# Mutating a minibinder against a family 2 glycosyltransferase

The target is a glycosyltransferase family 2 protein from Bacillota, possibly just one domain of it. The site lies toward the C-terminal end of the sequence, where helices and loops present a mixture of nonpolar, polar and charged side chains.

Target sequence: MVKFSIIIPVYNLEDYLYRCLESVLNQDYNDFEIILINDGSDDNSLNIIEEFKNQYSSKIKVISQVNQGVSSARNKGLQEAEGEYIIFIDGDDYIDSNHLSNILEYIGKSKNSFILNSLFVETGETTWVIPKASKNYDCSFYGTLMNILDNHRYQGFLFNKIFSNSVIKSNELKFKENLYYAEDTEFVIRYLLECKRENRI

Starting minibinder: MSKKEHFILVMDYLVESFEEILEEFREDEGMNEKAEKIIEFLREQRKNNNFSSFLKKYSDEDSLEANIDKFKDYMKKFIESLEKQ

Co-folded model of the target and the binder:
Amino acid sequence: MVKFSIIIPVYNLEDYLYRCLESVLNQDYNDFEIILINDGSDDNSLNIIEEFKNQYSSKIKVISQVNQGVSSARNKGLQEAEGEYIIFIDGDDYIDSNHLSNILEYIGKSKNSFILNSLFVETGETTWVIPKASKNYDCSFYGTLMNILDNHRYQGFLFNKIFSNSVIKSNELKFKENLYYAEDTEFVIRYLLECKRENRI
Amino acid sequence: MSKKEHFILVMDYLVESFEEILEEFREDEGMNEKAEKIIEFLREQRKNNNFSSFLKKYSDEDSLEANIDKFKDYMKKFIESLEKQ
């Protein structure tokens, strides 16, 4: 079992996808798989996907579907994921070379704060980590819930979080495919609920 | 689905999810009277008022995102007002 499953939905991203995949493959940590969901692209995206699949066949899994939207693509990626932790990356974004090793360091240091260790906020060329609770009290979790309501801090976004695959699988968590907007926020809240129900937080 | 109907759907999912997670924390040590007030507020907004107070702020001239942001801001301000007590 690999440490991370990195799910990347792709729809018509020919101008961005190369940089995204290069940044993931240039990580200073190697125990991961990449799951590319081609959501019915009709530009050069599929050729880029096949180029990387040919070069990195042991790390890259490719699934194609007719265009059904990003939630459907992410759900397909969740079905295929075999890693201990799930990471979502948008195909038009990229990550720093120490992204995975930073996540792993935070996971190893905390026994109560998977939520706080999974909250990395990245905006283009910068990376920051939402501070983890340094003390054992619930206001850090409460503060995280309030930050999910914050419109301008990317707190409900997927790209800055990691998820336990076992929580997702045991609770059959999926994106709501009928939500045109805020589907990521809804998924994050549902994930937190199931983490609490399983006494992980 | 109209933009307003989609807004109501998103609000319904978000409020239900938020209420459920607060219920799980209600009995925990460290969660207290504020969690109960937030839960009561959410239940009142969803069940008895059918989001009518939030719908007064809704505008078809705004994007779906902007209308949802207004809801999020209202929730945040209510919760913050509880911390000042």

The 85-residue binder meets the site mainly through helices 1 and 4; all residues numbered above 85 belong to the target. Each mutant is made from the current lead, the best design so far. All structures and binding outcomes here are computed estimates, and none has been measured.

## F18Q+E29I+D69E

Problem: Is F18Q+E29I+D69E predicted to be affinity-enhancing, affinity-reducing or affinity-neutral?

Solution: Affinity-reducing, by prediction, so the starting design stays. In the lead, F18 on helix 1 rests against target L145 and L149, D69 on helix 4 makes a backbone hydrogen bond with N151, and loop residue E29 has no lasting contact. The mutant cannot be placed reliably. Putting polar glutamine against leucines is a plausible cost, though no mutation is tested alone.

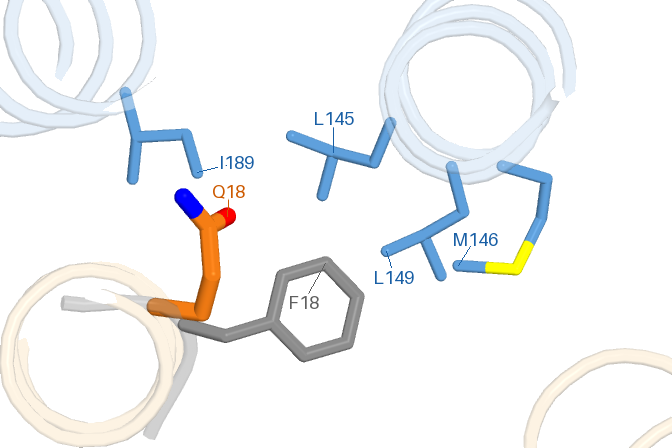
F18Q overlaid on the lead's pose, with the old side chain gray, the new one orange, and target L145, M146, L149 and I189 blue. Dashes in these pictures mark polar contacts in a single prediction; a bond that most other predictions lack is treated as absent in the text.

## E65L

Problem: Does E65L compromise predicted binding relative to the current lead?

Solution: Yes, it does, and it is dropped. E65 on helix 4 lies against target loop residue Y181, whereas the leucine mutant has no dependable pose. Although leucine can pack against aromatic rings, this position may prefer a polar tip that can face water.

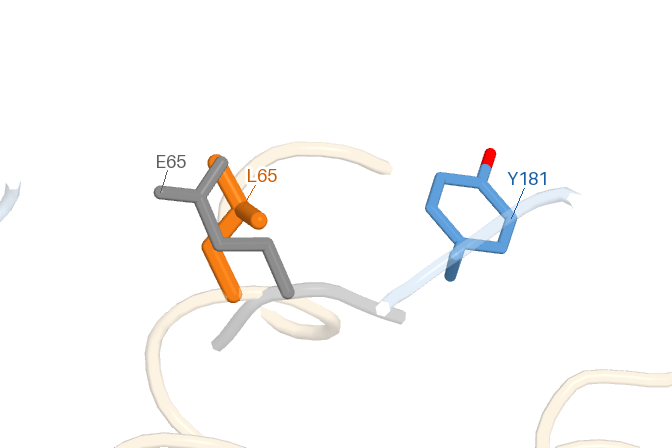
E65L beside target Y181.

## F18H+I21H+E83R

Problem: Would F18H+I21H+E83R tighten or loosen the grip on the target?

Solution: Loosen it, the prediction says, and the lead stands. On helix 1, F18 covers target L145 and L149 while I21 covers L192 and L193; E83 on helix 4 only grazes Y142. The mutant's placement is uncertain. Polar histidines probably suit this leucine-rich surface poorly, but their effects cannot be separated from that of E83R.

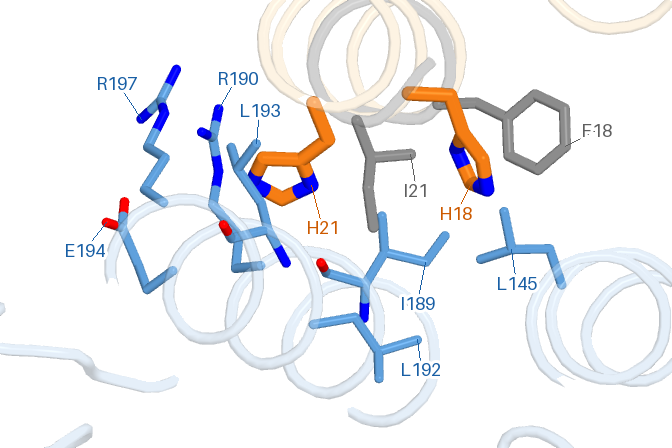
F18H and I21H overlaid on the lead's pose, near target L145, I189, L192 and L193.

## E24D

Problem: Can you tell whether E24D compromises binding?

Solution: Yes, predicted binding is compromised, so E24 stays. This helix 1 glutamate lies along target L193 and R197 and forms a salt bridge with the arginine. No trustworthy pose emerges with aspartate, which keeps the charge but is one carbon shorter, suggesting that reach matters.

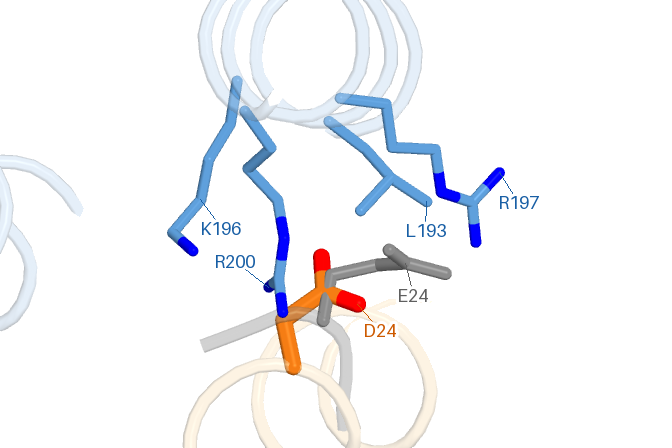
E24D with target L193, K196, R197 and R200.

## L14N

Problem: Is L14N expected to enhance affinity, reduce it or leave it unchanged?

Solution: It is expected to reduce it, and is discarded. L14 on helix 1 sits against target T185 and E186, while the mutant finds no convincing position. Leucine probably covers the carbon-rich parts of those side chains better than polar asparagine can.

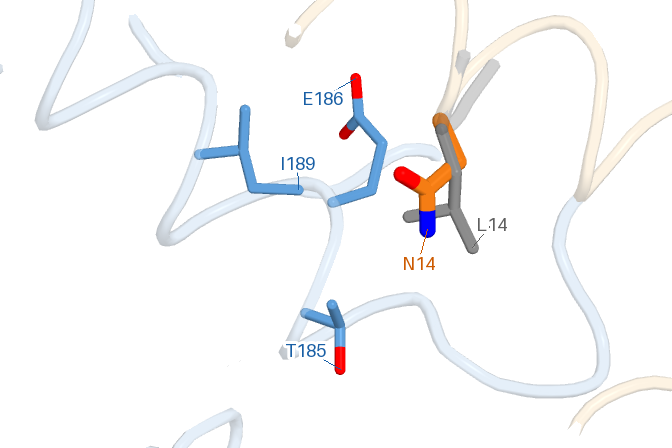
L14N overlaid on the lead's pose, with target T185, E186 and I189.

## D73E

Problem: Does D73E compromise binding relative to the current lead?

Solution: No, it is predicted to roughly match the lead, which is retained. Either acid on helix 4 hydrogen-bonds to target N151. The longer glutamate also leans on N151, but binder K72 stops doing so, and the changes may cancel.

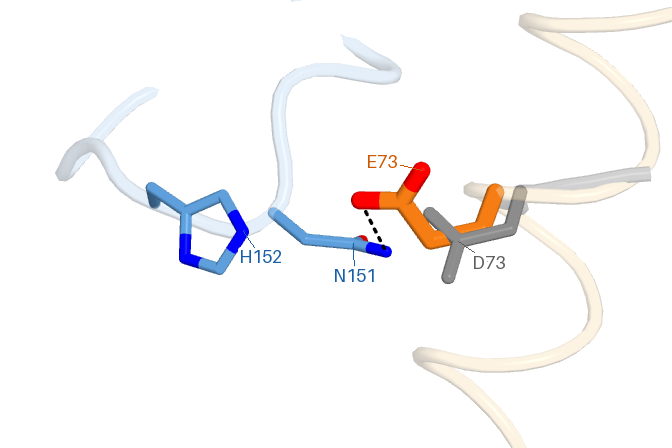
D73E beside target N151 and H152.

## L64N+E65W+I79E

Problem: Would L64N+E65W+I79E tighten or loosen the modelled grip?

Solution: Loosen it, so none of these mutations is kept. On the lead's helix 4, L64 and E65 meet target Y181, and I79 meets Y142 and M146. The mutant gives no reliable complex to inspect. Making nonpolar contacts polar or charged could hurt, as could the bulky tryptophan.

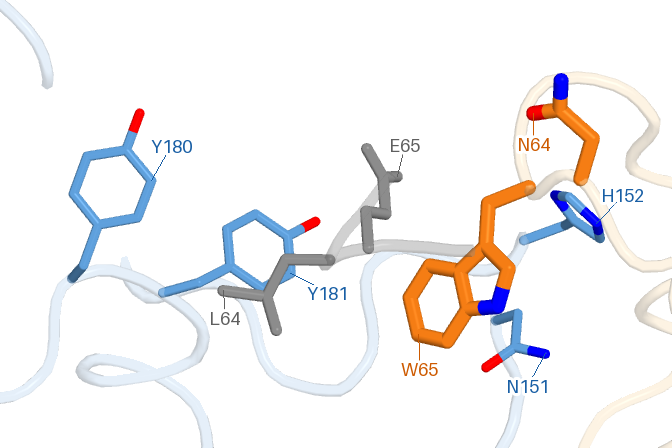
L64N and E65W overlaid on the lead's pose, with target N151, H152, Y180 and Y181.

## V10T

Problem: Can you tell whether V10T compromises binding?

Solution: It doesn't; it greatly strengthens predicted binding, and this mutant becomes the current lead. V10 on helix 1 only brushes target L179, Y181 and A182, whereas threonine settles against L179. Elsewhere, binder S17 gains a hydrogen bond to R190 and K76 reaches L149, while H6 loses its hydrogen bond to the Y180 backbone. A similarly sized side chain with a hydroxyl may suit this loop better, but the contacts do not fully explain so large a gain.

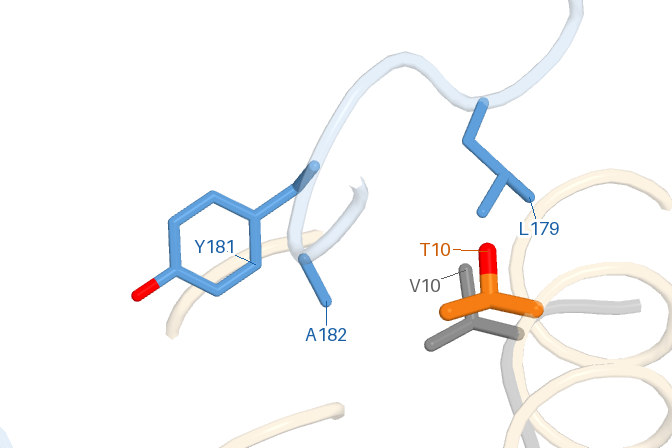
V10T with target L179, Y181 and A182.

## L14I

Problem: Is L14I affinity-enhancing, affinity-reducing or affinity-neutral?

Solution: Strongly affinity-reducing, as computed, so the V10T lead stays. Leucine's packing against target T185 and E186 gives way to glancing contact with A182 and I189. Binder S17 also loses its bond to R190, and I79 parts from L145. Isoleucine branches closer to the backbone, so this result and L14N together suggest that leucine's shape matters alongside its nonpolar character.

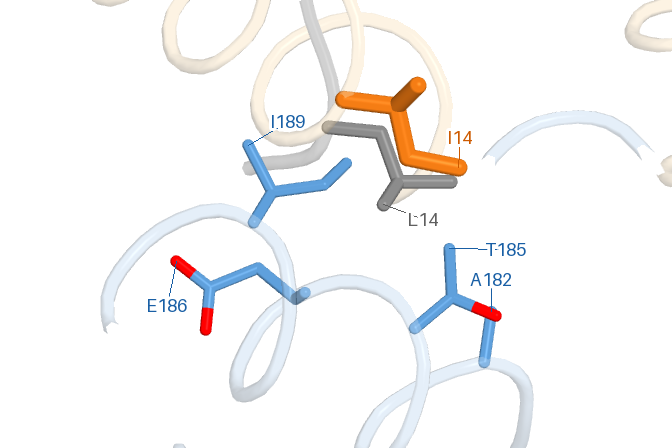
L14I with target A182, T185, E186 and I189.

## S17A+I68V+D69N

Problem: Does S17A+I68V+D69N compromise binding relative to the current lead?

Solution: No, it is a predicted improvement, and all three are carried forward. On helix 1, A17 gives up serine's hydrogen bonds to target E186 and R190 but stays against I189, and nearby L14 gains contact with A182. On helix 4, V68 still meets Y181, while N69 stays against N151 and adds a hydrogen bond to Y181. That bond or alanine's preference for helices may help, but no single mutation can take the credit.

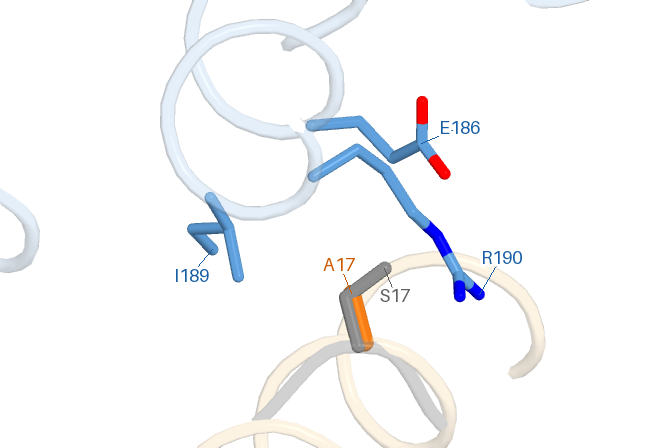
S17A with target E186, I189 and R190.

## H6K

Problem: Would H6K tighten or loosen the predicted grip?

Solution: Neither, likely, and H6 remains. Histidine and lysine both rest on target loop residue Y180 from the start of helix 1, so this contact does not appear to need a ring on the binder's side.

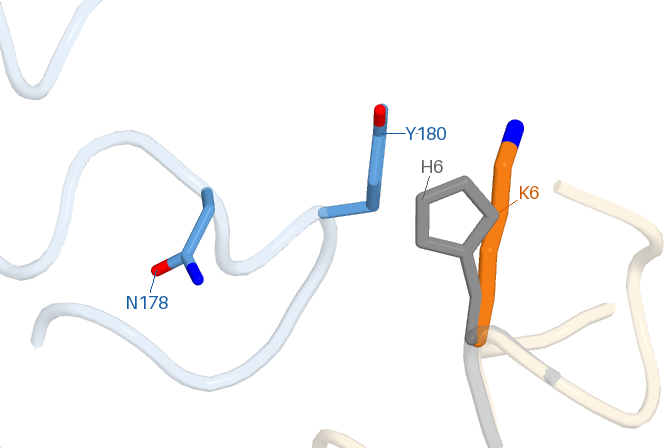
H6K beside target N178 and Y180.

## L9V+E16R+N69Q

Problem: Can you tell whether L9V+E16R+N69Q compromises binding?

Solution: Yes, modelled binding suffers, and the lead is unchanged. On helix 1, the shorter V9 only skims target N178 and L179, which leucine covers, and position 16 hardly reaches R190 either way. Q69 hydrogen-bonds to N151 instead of Y181. Binder E20 also loses its salt bridge with R197, and D73 its hydrogen bond to N151. Looser packing and rearranged polar contacts could both contribute.

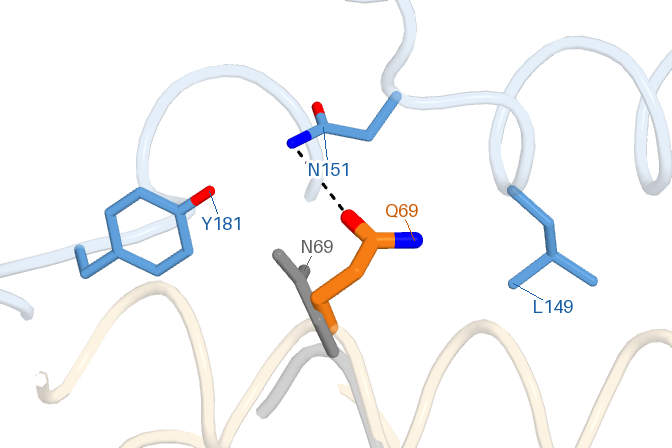
N69Q with target L149, N151 and Y181.

## E24Y+F25Y+E83R

Problem: Does E24Y+F25Y+E83R enhance, reduce or preserve affinity?

Solution: It reduces predicted affinity and is set aside. Y24 lies against target L193, K196 and R197 but cannot form glutamate's salt bridge. Its neighbour Y25 keeps phenylalanine's contact with F141 but loses K196, and R83 touches Y142 without E83's hydrogen bond. The missing salt bridge is a reasonable suspect given E24D, although this mutant does not isolate it.

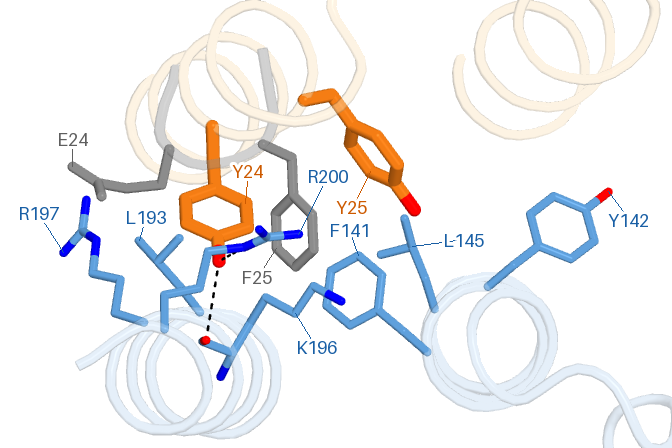
E24Y and F25Y with target F141, L193, K196 and R197.

## E65Q

Problem: Does E65Q compromise binding relative to the current lead?

Solution: No, predicted binding is about the same, and E65 stays. Glutamine rests on target Y181 as glutamate does. Alongside E65L, made on an earlier lead, this suggests that a long polar side chain matters more here than negative charge.

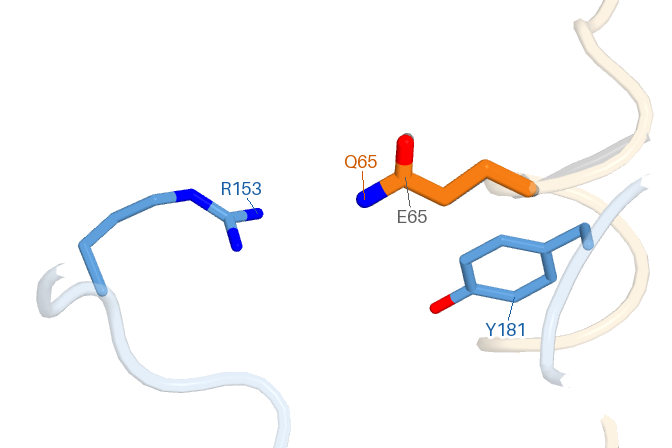
E65Q beside target R153 and Y181.

## K72M

Problem: Would K72M tighten or loosen the grip on the target?

Solution: Tighten it, by prediction, and the mutant takes the lead. K72 on helix 4 touches target L149 and hydrogen-bonds to N151, whereas methionine lies against L149 and H152. Its neighbours also leave N151: N69 now rests against R153 and Y181, and D73 forms a salt bridge with R153. Binder L9 loses contact with N178. A flexible, uncharged side chain probably suits L149 better, and the new salt bridge may add to the gain.

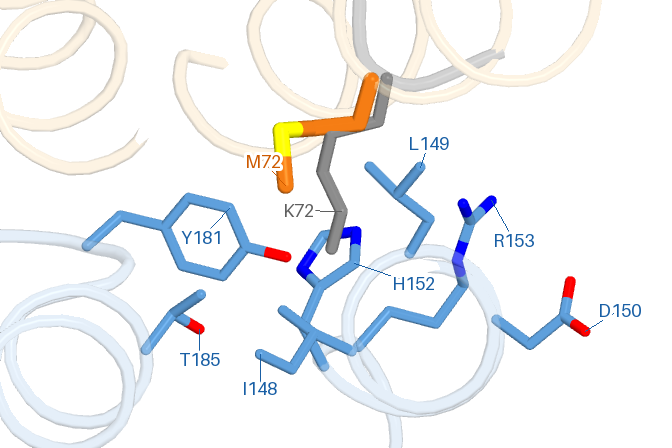
K72M with target L149, H152, R153 and Y181.

## The resulting design

The best design overall carries V10T+S17A+I68V+D69N+K72M. It is predicted to bind far better than the start, and its interface is modelled with confidence.

Final sequence: MSKKEHFILTMDYLVEAFEEILEEFREDEGMNEKAEKIIEFLREQRKNNNFSSFLKKYSDEDSLEANVNKFMDYMKKFIESLEKQ

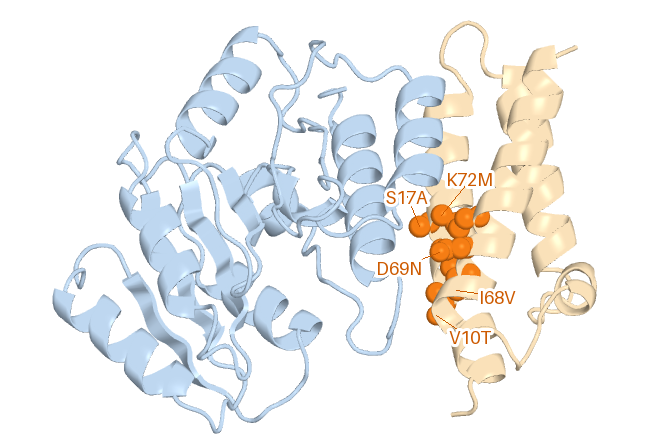
The final complex, with the target pale blue, the binder pale orange and side chains that differ from the start as orange spheres.

## What does this target want from a binder?

The predictions favor a nonpolar face on helix 1, with leucine at 14 against target A182, T185 and E186, and F18 and I21 covering L145, L149, I189, L192 and L193. Alanine fits at 17. At one end of this face, threonine at 10 is strongly preferred to valine beside L179; at the other, glutamate at 24 reaches R197.

On helix 4, they favor methionine at 72 against L149 and H152, and glutamate or glutamine at 65 beside Y181. L64, V68 and N69 also gather around Y181, and I79 meets L145 and M146, though these positions are only changed in combination. Positions 6 and 73 tolerate the substitutions tried.

The predictions argue against isoleucine or asparagine at 14, a shorter acid at 24 and leucine at 65. With less certainty, since the evidence comes from combined mutations, they also discourage polar replacements at 18, 21, 64 and 79.